The target is a bacterial protein containing a DUF3303 domain, and the sequence used here may represent only that domain. Its binding site combines a helical face, a neighbouring strand and nearby loops.

Target sequence: MKYIVTYEIRSAGRDAAIARFKATGGPTPPGATLLGRWTRADFSGGYALVESDDVTAVLQFALSWNDLIEIGVEPVVEDAALAEVLGRMS

Starting binder, a 70-residue minibinder: QSPMEQILDKLEEQLEEVIADEENDEANQRLLNNLENMLRVIMMMTDDDDAFARAASILERVLEEKRKRQ

Predicted structure:
Amino acid sequence: MKYIVTYEIRSAGRDAAIARFKATGGPTPPGATLLGRWTRADFSGGYALVESDDVTAVLQFALSWNDLIEIGVEPVVEDAALAEVLGRMS
Amino acid sequence: QSPMEQILDKLEEQLEEVIADEENDEANQRLLNNLENMLRVIMMMTDDDDAFARAASILERVLEEKRKRQ
Repeated sequence: MKYIVTYEIRSAGRDAAIARFKATGGPTPPGATLLGRWTRADFSGGYALVESDDVTAVLQFALSWNDLIEIGVEPVVEDAALAEVLGRMS
Repeated sequence: QSPMEQILDKLEEQLEEVIADEENDEANQRLLNNLENMLRVIMMMTDDDDAFARAASILERVLEEKRKRQ
């Protein structure tokens, strides 16, 4: 399953979040693969594309940032799976 | 203890910390939003009825706390 992780870096905790990212590189936990990461050009936040067979790996990643950033996880489907679902809706 | 039980324990612990902390409204609002999102993902993705029921119970508490702070 693929997940879009969206994060907002707001006023409170911004300096600490930047410091932790510089110190750690923002690694994904075991059991999840980071396929891409994008930072908005105004540095207000960003997006990560993560793949995992175990949703708990993705949630552990989000939990590790709960103290500093607003973070959301959303399971997503790609066009091949979407087309299969839409083909069944006839 | 399963990974799902560990996550639910941590989500509940973080909720208890928010409930106890009345003075950090912006940071607590962020945490409540994060907790709501993660609990909804658990309910969507789990096939374990016990995990679903526990996540739903914690989510009710998160939503009540968010309403109190409006």

The target's helix presents T56, L59, Q60, A62 and L63, and leads through a loop containing N66 into the strand around E70 to P75. The binder meets this surface with its first two helices. All structures are generated by a model, and all effects on binding are predicted from them rather than measured. Each trial makes substitutions in the running best binder and is compared with it.

## Trial 1: positions 7 and 30

I7V/R30M is predicted to improve binding and becomes the running best. The smaller V7 keeps isoleucine's contacts with target T56, L59, Q60 and L63. M30 gives up arginine's hydrogen bond to the target's D67 backbone, but still lies along L68, I69 and E70 and now reaches R10. Binder E26 also forms a salt bridge with target R10. Removing a positive charge near that arginine may help, although neither substitution is tested alone.

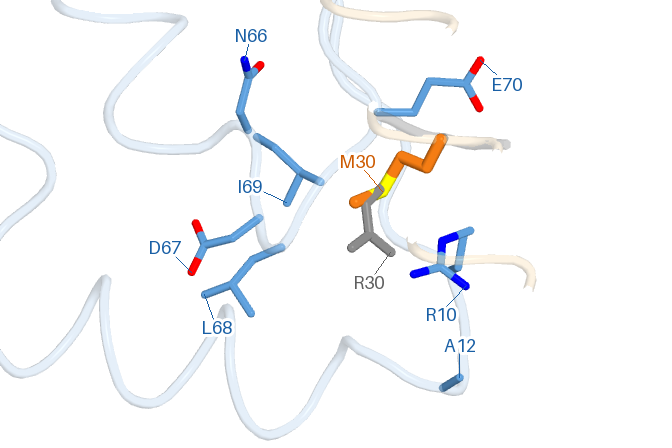
R30M beside target R10 and D67 to E70, with the old side chain gray, the new one orange and target residues blue. The close-ups each come from a single predicted structure, whose polar contacts are dashed; the text goes by what most predictions agree on, which may be fewer bonds.

## Trial 2: positions 6, 11 and 35

With Q6R/L11Q/L35M, the modelled interaction gets weaker. Binder L11 rests against target L63, whereas Q11 only grazes it. Positions 6 and 35 have little contact before or after, so the loss of nonpolar cover for L63 is the likeliest explanation.

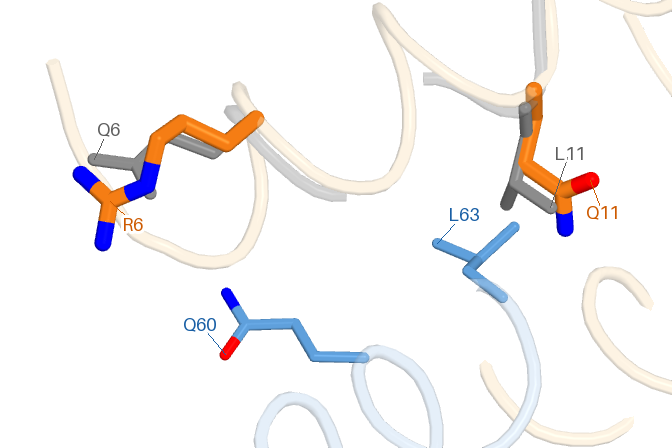
L11Q and Q6R with target Q60 and L63.

## Trial 3: positions 34, 37 and 45

N34S/N37K/M45F gives a much poorer predicted binder. Of asparagine's hydrogen bonds to target N66, I69 and I71, S34 retains only that to the I71 backbone. K37 trades a bond to the target's V73 backbone for a salt bridge with E70, and F45 adds contact with target Y3. These gains apparently cannot offset the lost bonds, which include the salt bridge from binder E26 to target R10.

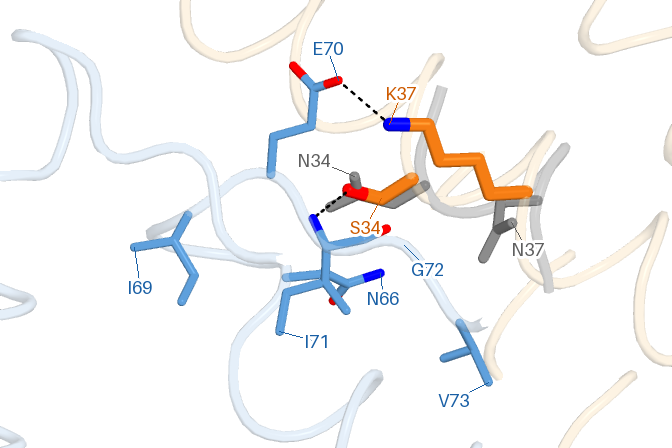
N34S and N37K with target N66 and I69 to V73.

## Trial 4: positions 26 and 30

E26I/M30I is predicted to impair binding greatly. Isoleucine cannot replace the salt bridge from binder E26 to target R10, and the branched I30 loses methionine's contacts with target L68 and I69. Both charge and reach may matter here.

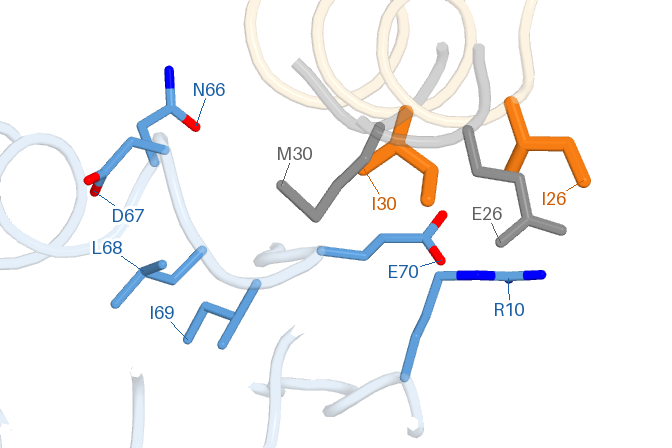
M30I and E26I with target R10, L68, I69 and E70.

## Trial 5: positions 7 and 30

V7K/M30F makes the modelled interaction far weaker. The binder cannot be placed reliably, so its new contacts are unknown. A charge in valine's largely nonpolar niche beside target L59 and L63 could be responsible, as could a rigid ring at position 30.

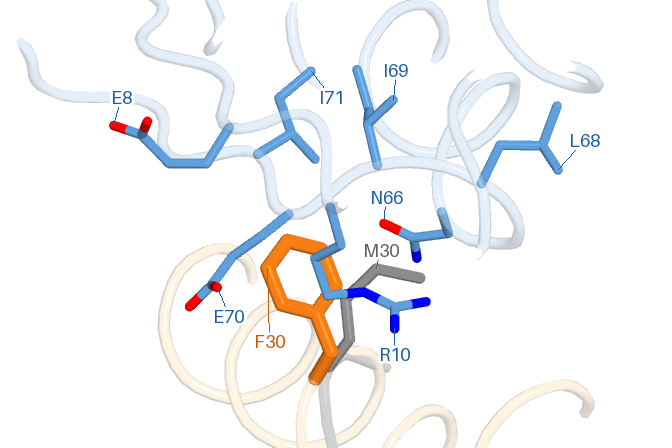
M30F, with the variant overlaid on the earlier design's pose, near target R10 and L68 to E70.

## Trial 6: positions 34, 38 and 64

N34S/M38L/E64A yields a better predicted binder, which becomes the running best. L38 keeps methionine's contacts with target L59, A62 and L63 and adds V73, plausibly fitting the hydrophobic patch between helix and strand more snugly. S34 again bonds only to the target's I71 backbone, so serine is tolerable in this combination. A64, in the third helix, stays off the interface.

Binder E26 exchanges its salt bridge for a hydrogen bond to the target's A12 backbone, and binder N33 bonds to target E70. No single substitution can be given the credit.

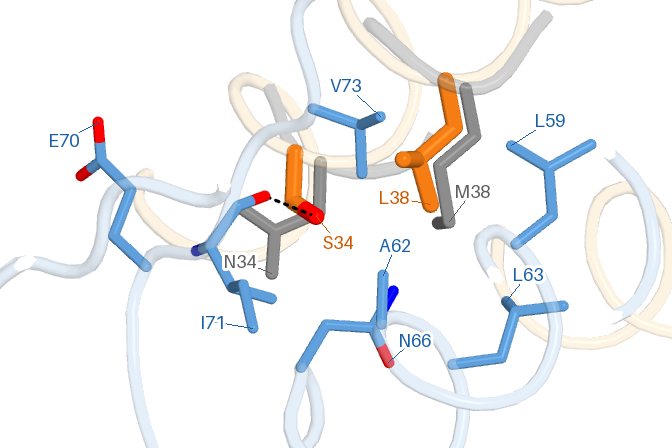
M38L and N34S with target L59, A62, L63, N66, I71 and V73.

## Trial 7: positions 6, 30 and 33

Q6T/M30Y/N33K weakens the modelled interaction. K33 replaces a hydrogen bond to target E70 with a salt bridge, but Y30 loses target I69 and binder E26 loses its bond to the A12 backbone. Position 6 remains peripheral. The ring may follow this surface less well than flexible methionine.

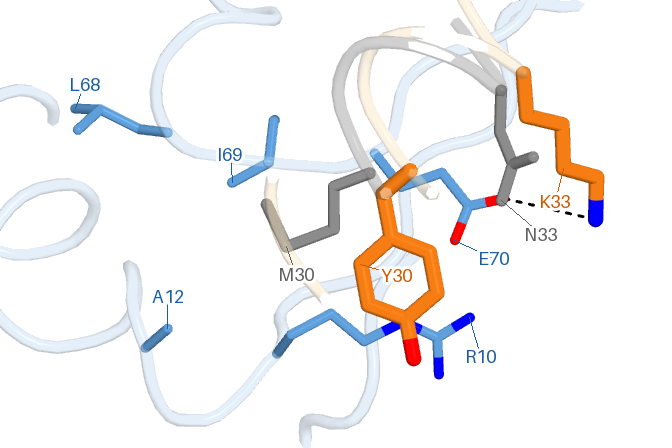
M30Y and N33K with target R10, A12, I69 and E70.

## Trial 8: positions 31 and 68

Predicted binding is impaired by L31R/K68R. Like leucine, R31 lies against target N66, and it adds a bond to that residue's backbone and contact with D67. Binder position 68 stays clear of the target. Binder V7, however, loses target L63, suggesting that the polar gains come at the cost of hydrophobic contact.

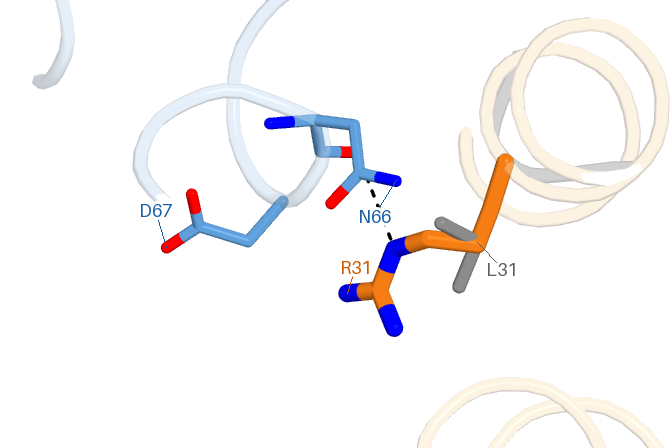
L31R with target N66 and D67.

## Trial 9: positions 3, 31 and 37

P3S/L31Q/N37M produces a poorer predicted binder. S3 still meets target T56, but Q31 only brushes N66. M37 stays over target G72 without asparagine's hydrogen bond to the V73 backbone, and binder V41 loses target L59 and P75. That bond may help to hold the second helix against the strand.

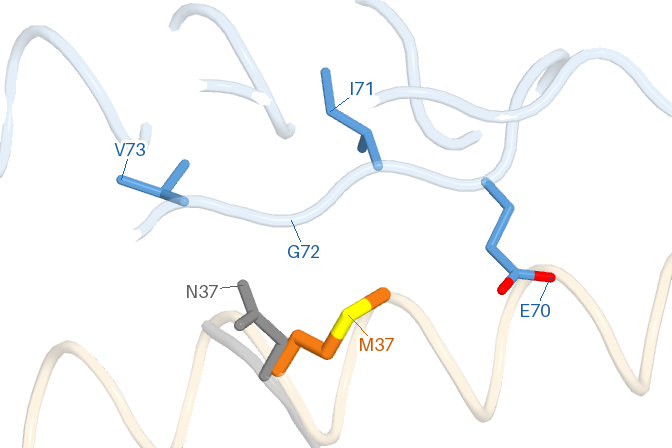
N37M with target E70 to V73.

## Trial 10: positions 4 and 26

The modelled interaction gets weaker with M4F/E26A. F4 adds target V55 to the existing contact with T56. A26 loses glutamate's contact with target R10 and its bonds to the S11 and A12 backbone, which probably outweighs the larger ring's contribution.

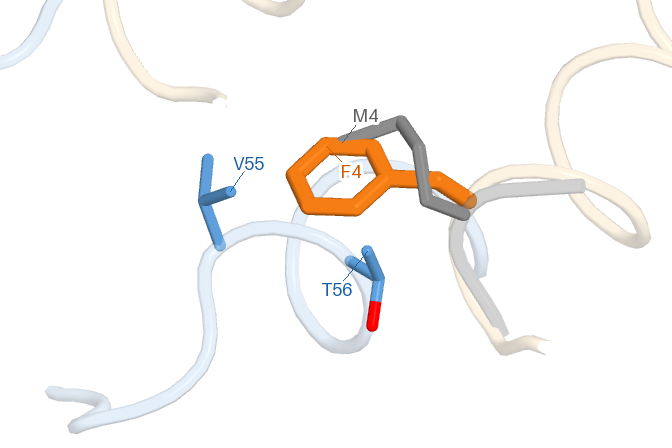
M4F with target V55 and T56.

## Trial 11: positions 14 and 38

Q14H/L38F is predicted to impair binding severely. H14 lacks glutamine's hydrogen bond to target N66. F38 extends leucine's contacts to target N66 and I71, yet binder V7 loses target L63 and binder E26 loses A12. The ring may be too bulky, displacing contacts elsewhere.

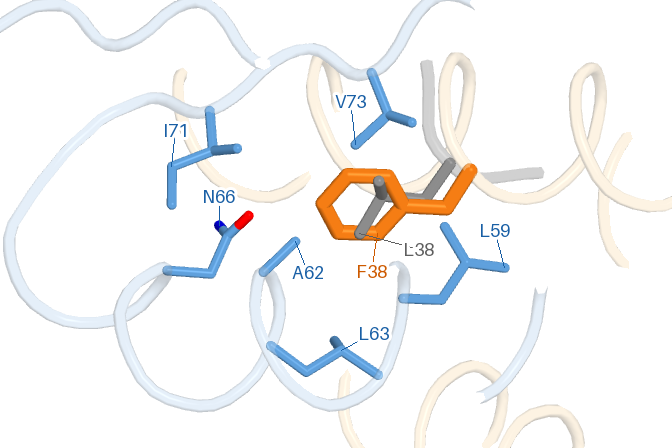
L38F with target L59, A62, L63, N66, I71 and V73.

## Trial 12: positions 31 and 37

L31T/N37S gives a poorer predicted binder. S37 preserves the bond to the target's V73 backbone but loses contact with G72, while T31 scarcely reaches target N66. Both side chains may be too short to cover the surface their predecessors did.

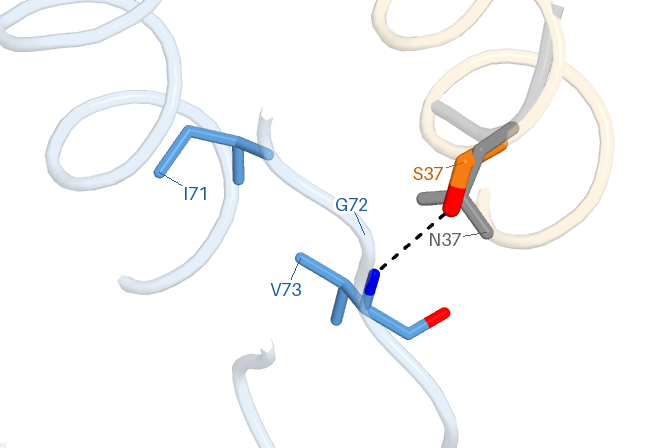
N37S with target I71, G72 and V73.

## Trial 13: positions 7 and 26

With V7M/E26L, the modelled interaction gets much weaker. M7 meets the same target residues as valine, but L26 makes no lasting contact. Since leucine cannot accept hydrogen bonds from the target's S11 and A12 backbone, position 26 is the more evident suspect.

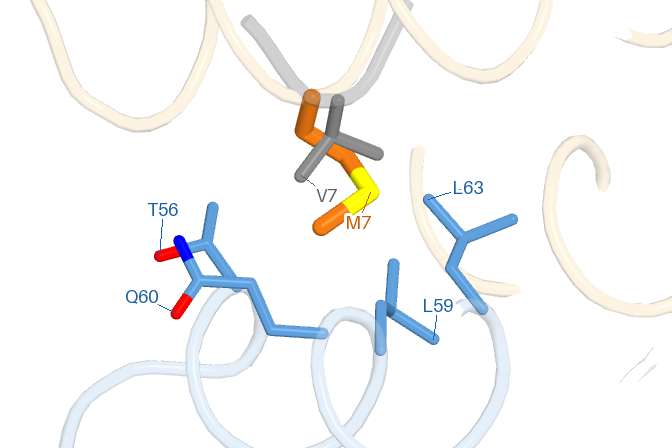
V7M with target T56, L59, Q60 and L63.

## Trial 14: positions 30, 34 and 38

M30H/S34W/L38Y makes a far poorer predicted binder. H30 bonds to target E70 but loses R10 and I69. W34 lies against target N66 and E70, and the bond to the I71 backbone passes from S34 to Y38. Binder P3, V7 and E26 all lose contacts, consistent with large rings crowding the centre of the interface.

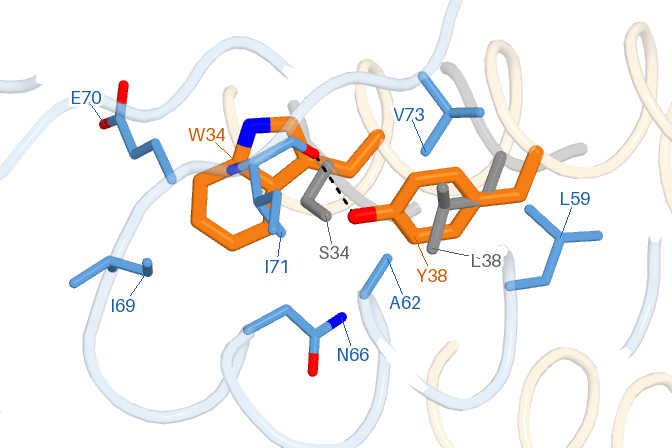
L38Y and S34W with target L59, A62, N66, E70, I71 and V73.

## Trial 15: positions 14 and 30

Q14L/M30Y is predicted to impair binding sharply. L14 touches target N66 but cannot hydrogen-bond to it as glutamine does. Y30 reaches target E8 and again loses I69, while binder V7 loses target T56 and L63. Either substitution could be unseating the first helix.

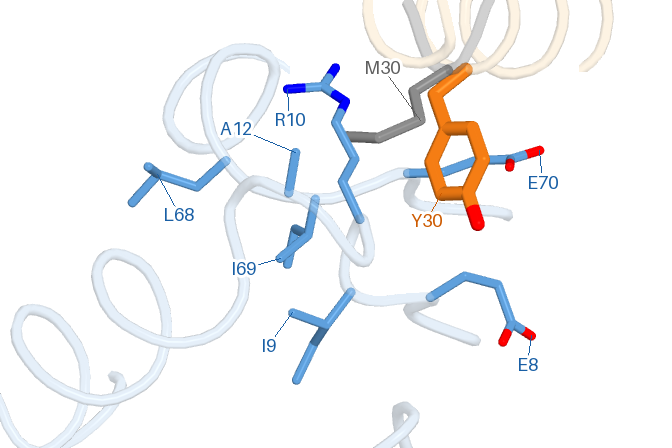
M30Y with target E8, R10, I69 and E70.

## Trial 16: positions 4, 7 and 27

M4A/V7N/A27V leaves the modelled interaction far weaker. A4 hardly reaches target T56, and N7 bonds to the T56 backbone but gives up valine's contacts with L59 and Q60. Position 27 remains marginal, although neighbouring E26 loses target A12. The first helix appears to need nonpolar contact more than an added hydrogen bond.

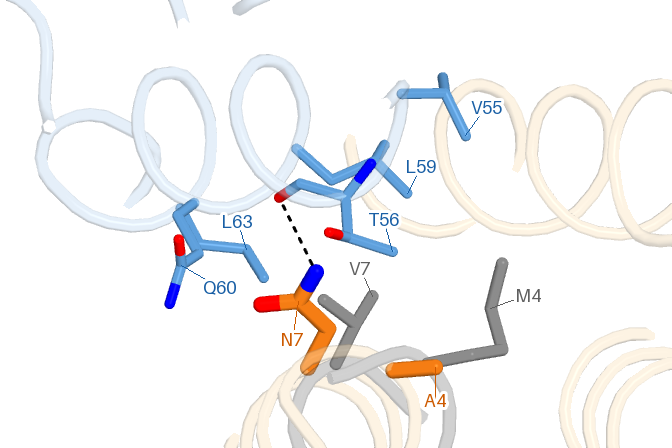
V7N and M4A with target T56, L59, Q60 and L63.

## Trial 17: positions 11 and 41

L11Y/V41I is a poorer predicted binder. Y11 keeps target L63 and bonds to the L59 backbone, but I41 retains only V73, losing valine's contacts with target L59 and P75. Binder V7 also loses target T56 and L63, so the added bulk may disturb the fit of both helices.

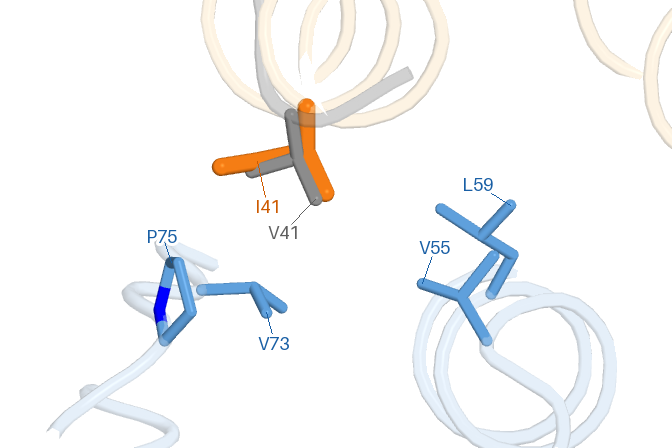
V41I with target L59, V73 and P75.

## Trial 18: positions 10 and 31

K10N/L31F is predicted to impair binding markedly. Binder N10 still meets target L63, and F31 still meets target N66. Binder E26 loses its hold on target A12, but the contacts do not readily explain so large an effect.

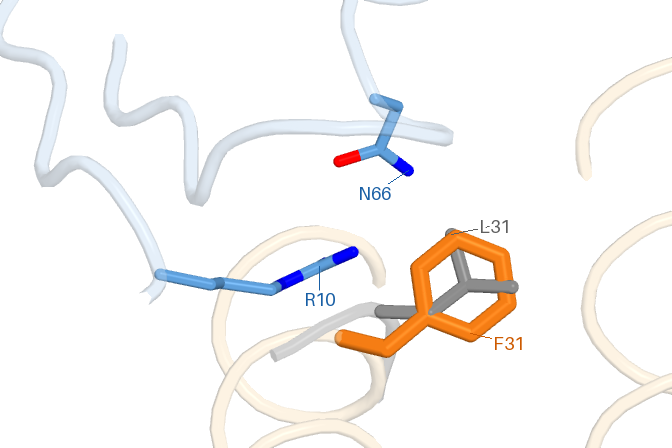
L31F with target R10 and N66.

## Trial 19: positions 31, 34 and 42

The modelled interaction gets far weaker with L31K/S34A/I42R, and no dependable binding arrangement emerges. Alanine lacks the hydroxyl that bonds to the target's I71 backbone, and R42 puts a charge where isoleucine meets target L59. Either could contribute, as could replacing the leucine beside target N66.

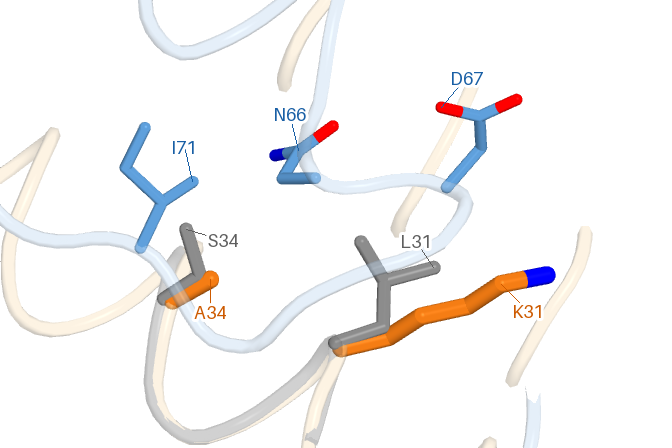
S34A and L31K, with the variant overlaid on the earlier design's pose, near target N66, D67 and I71.

## The resulting design

The best design overall comes from trial 6 and carries I7V/R30M/N34S/M38L/E64A. It is a far better predicted binder than the starting design, and its interface is modelled with confidence.

Final sequence: QSPMEQVLDKLEEQLEEVIADEENDEANQMLLNSLENLLRVIMMMTDDDDAFARAASILERVLAEKRKRQ

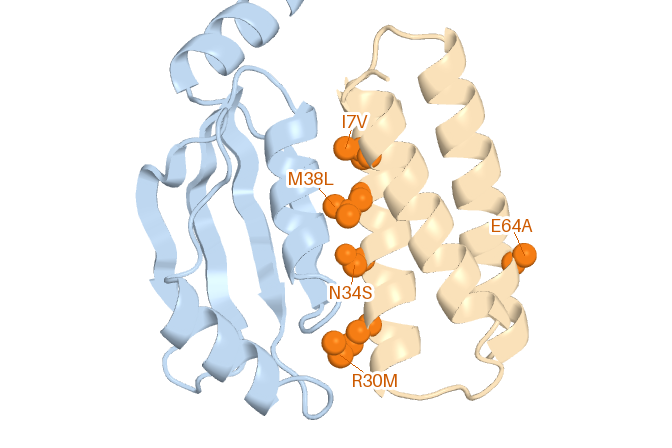
The whole final complex, with the target pale blue, the binder pale orange and side chains that differ from the start as orange spheres.

## What the target wants from a binder

The predictions favor compact aliphatic side chains over the target's hydrophobic patch of L59, A62, L63 and V73, supplied by binder V7, L11, L38, V41 and I42. Binder P3 and M4 cover target T56, while M44 and M45 cover target P75. Near the target's loops, flexible methionine at binder position 30 and leucine at 31 are preferred.

Around this core, the predictions favor specific hydrogen bonds: binder Q14 to target N66, N33 to target E70, S34 and N37 to the target's strand backbone at I71 and V73, and E26 to its loop backbone at S11 and A12.

They disfavor rings at binder positions 30, 34 and 38, polar or charged replacements at 7, 11 and 42, and nonpolar replacements for E26. Because the substitutions are always tested in groups, these preferences remain inferences, but added bulk or a new salt bridge repeatedly fails to compensate for contacts lost elsewhere.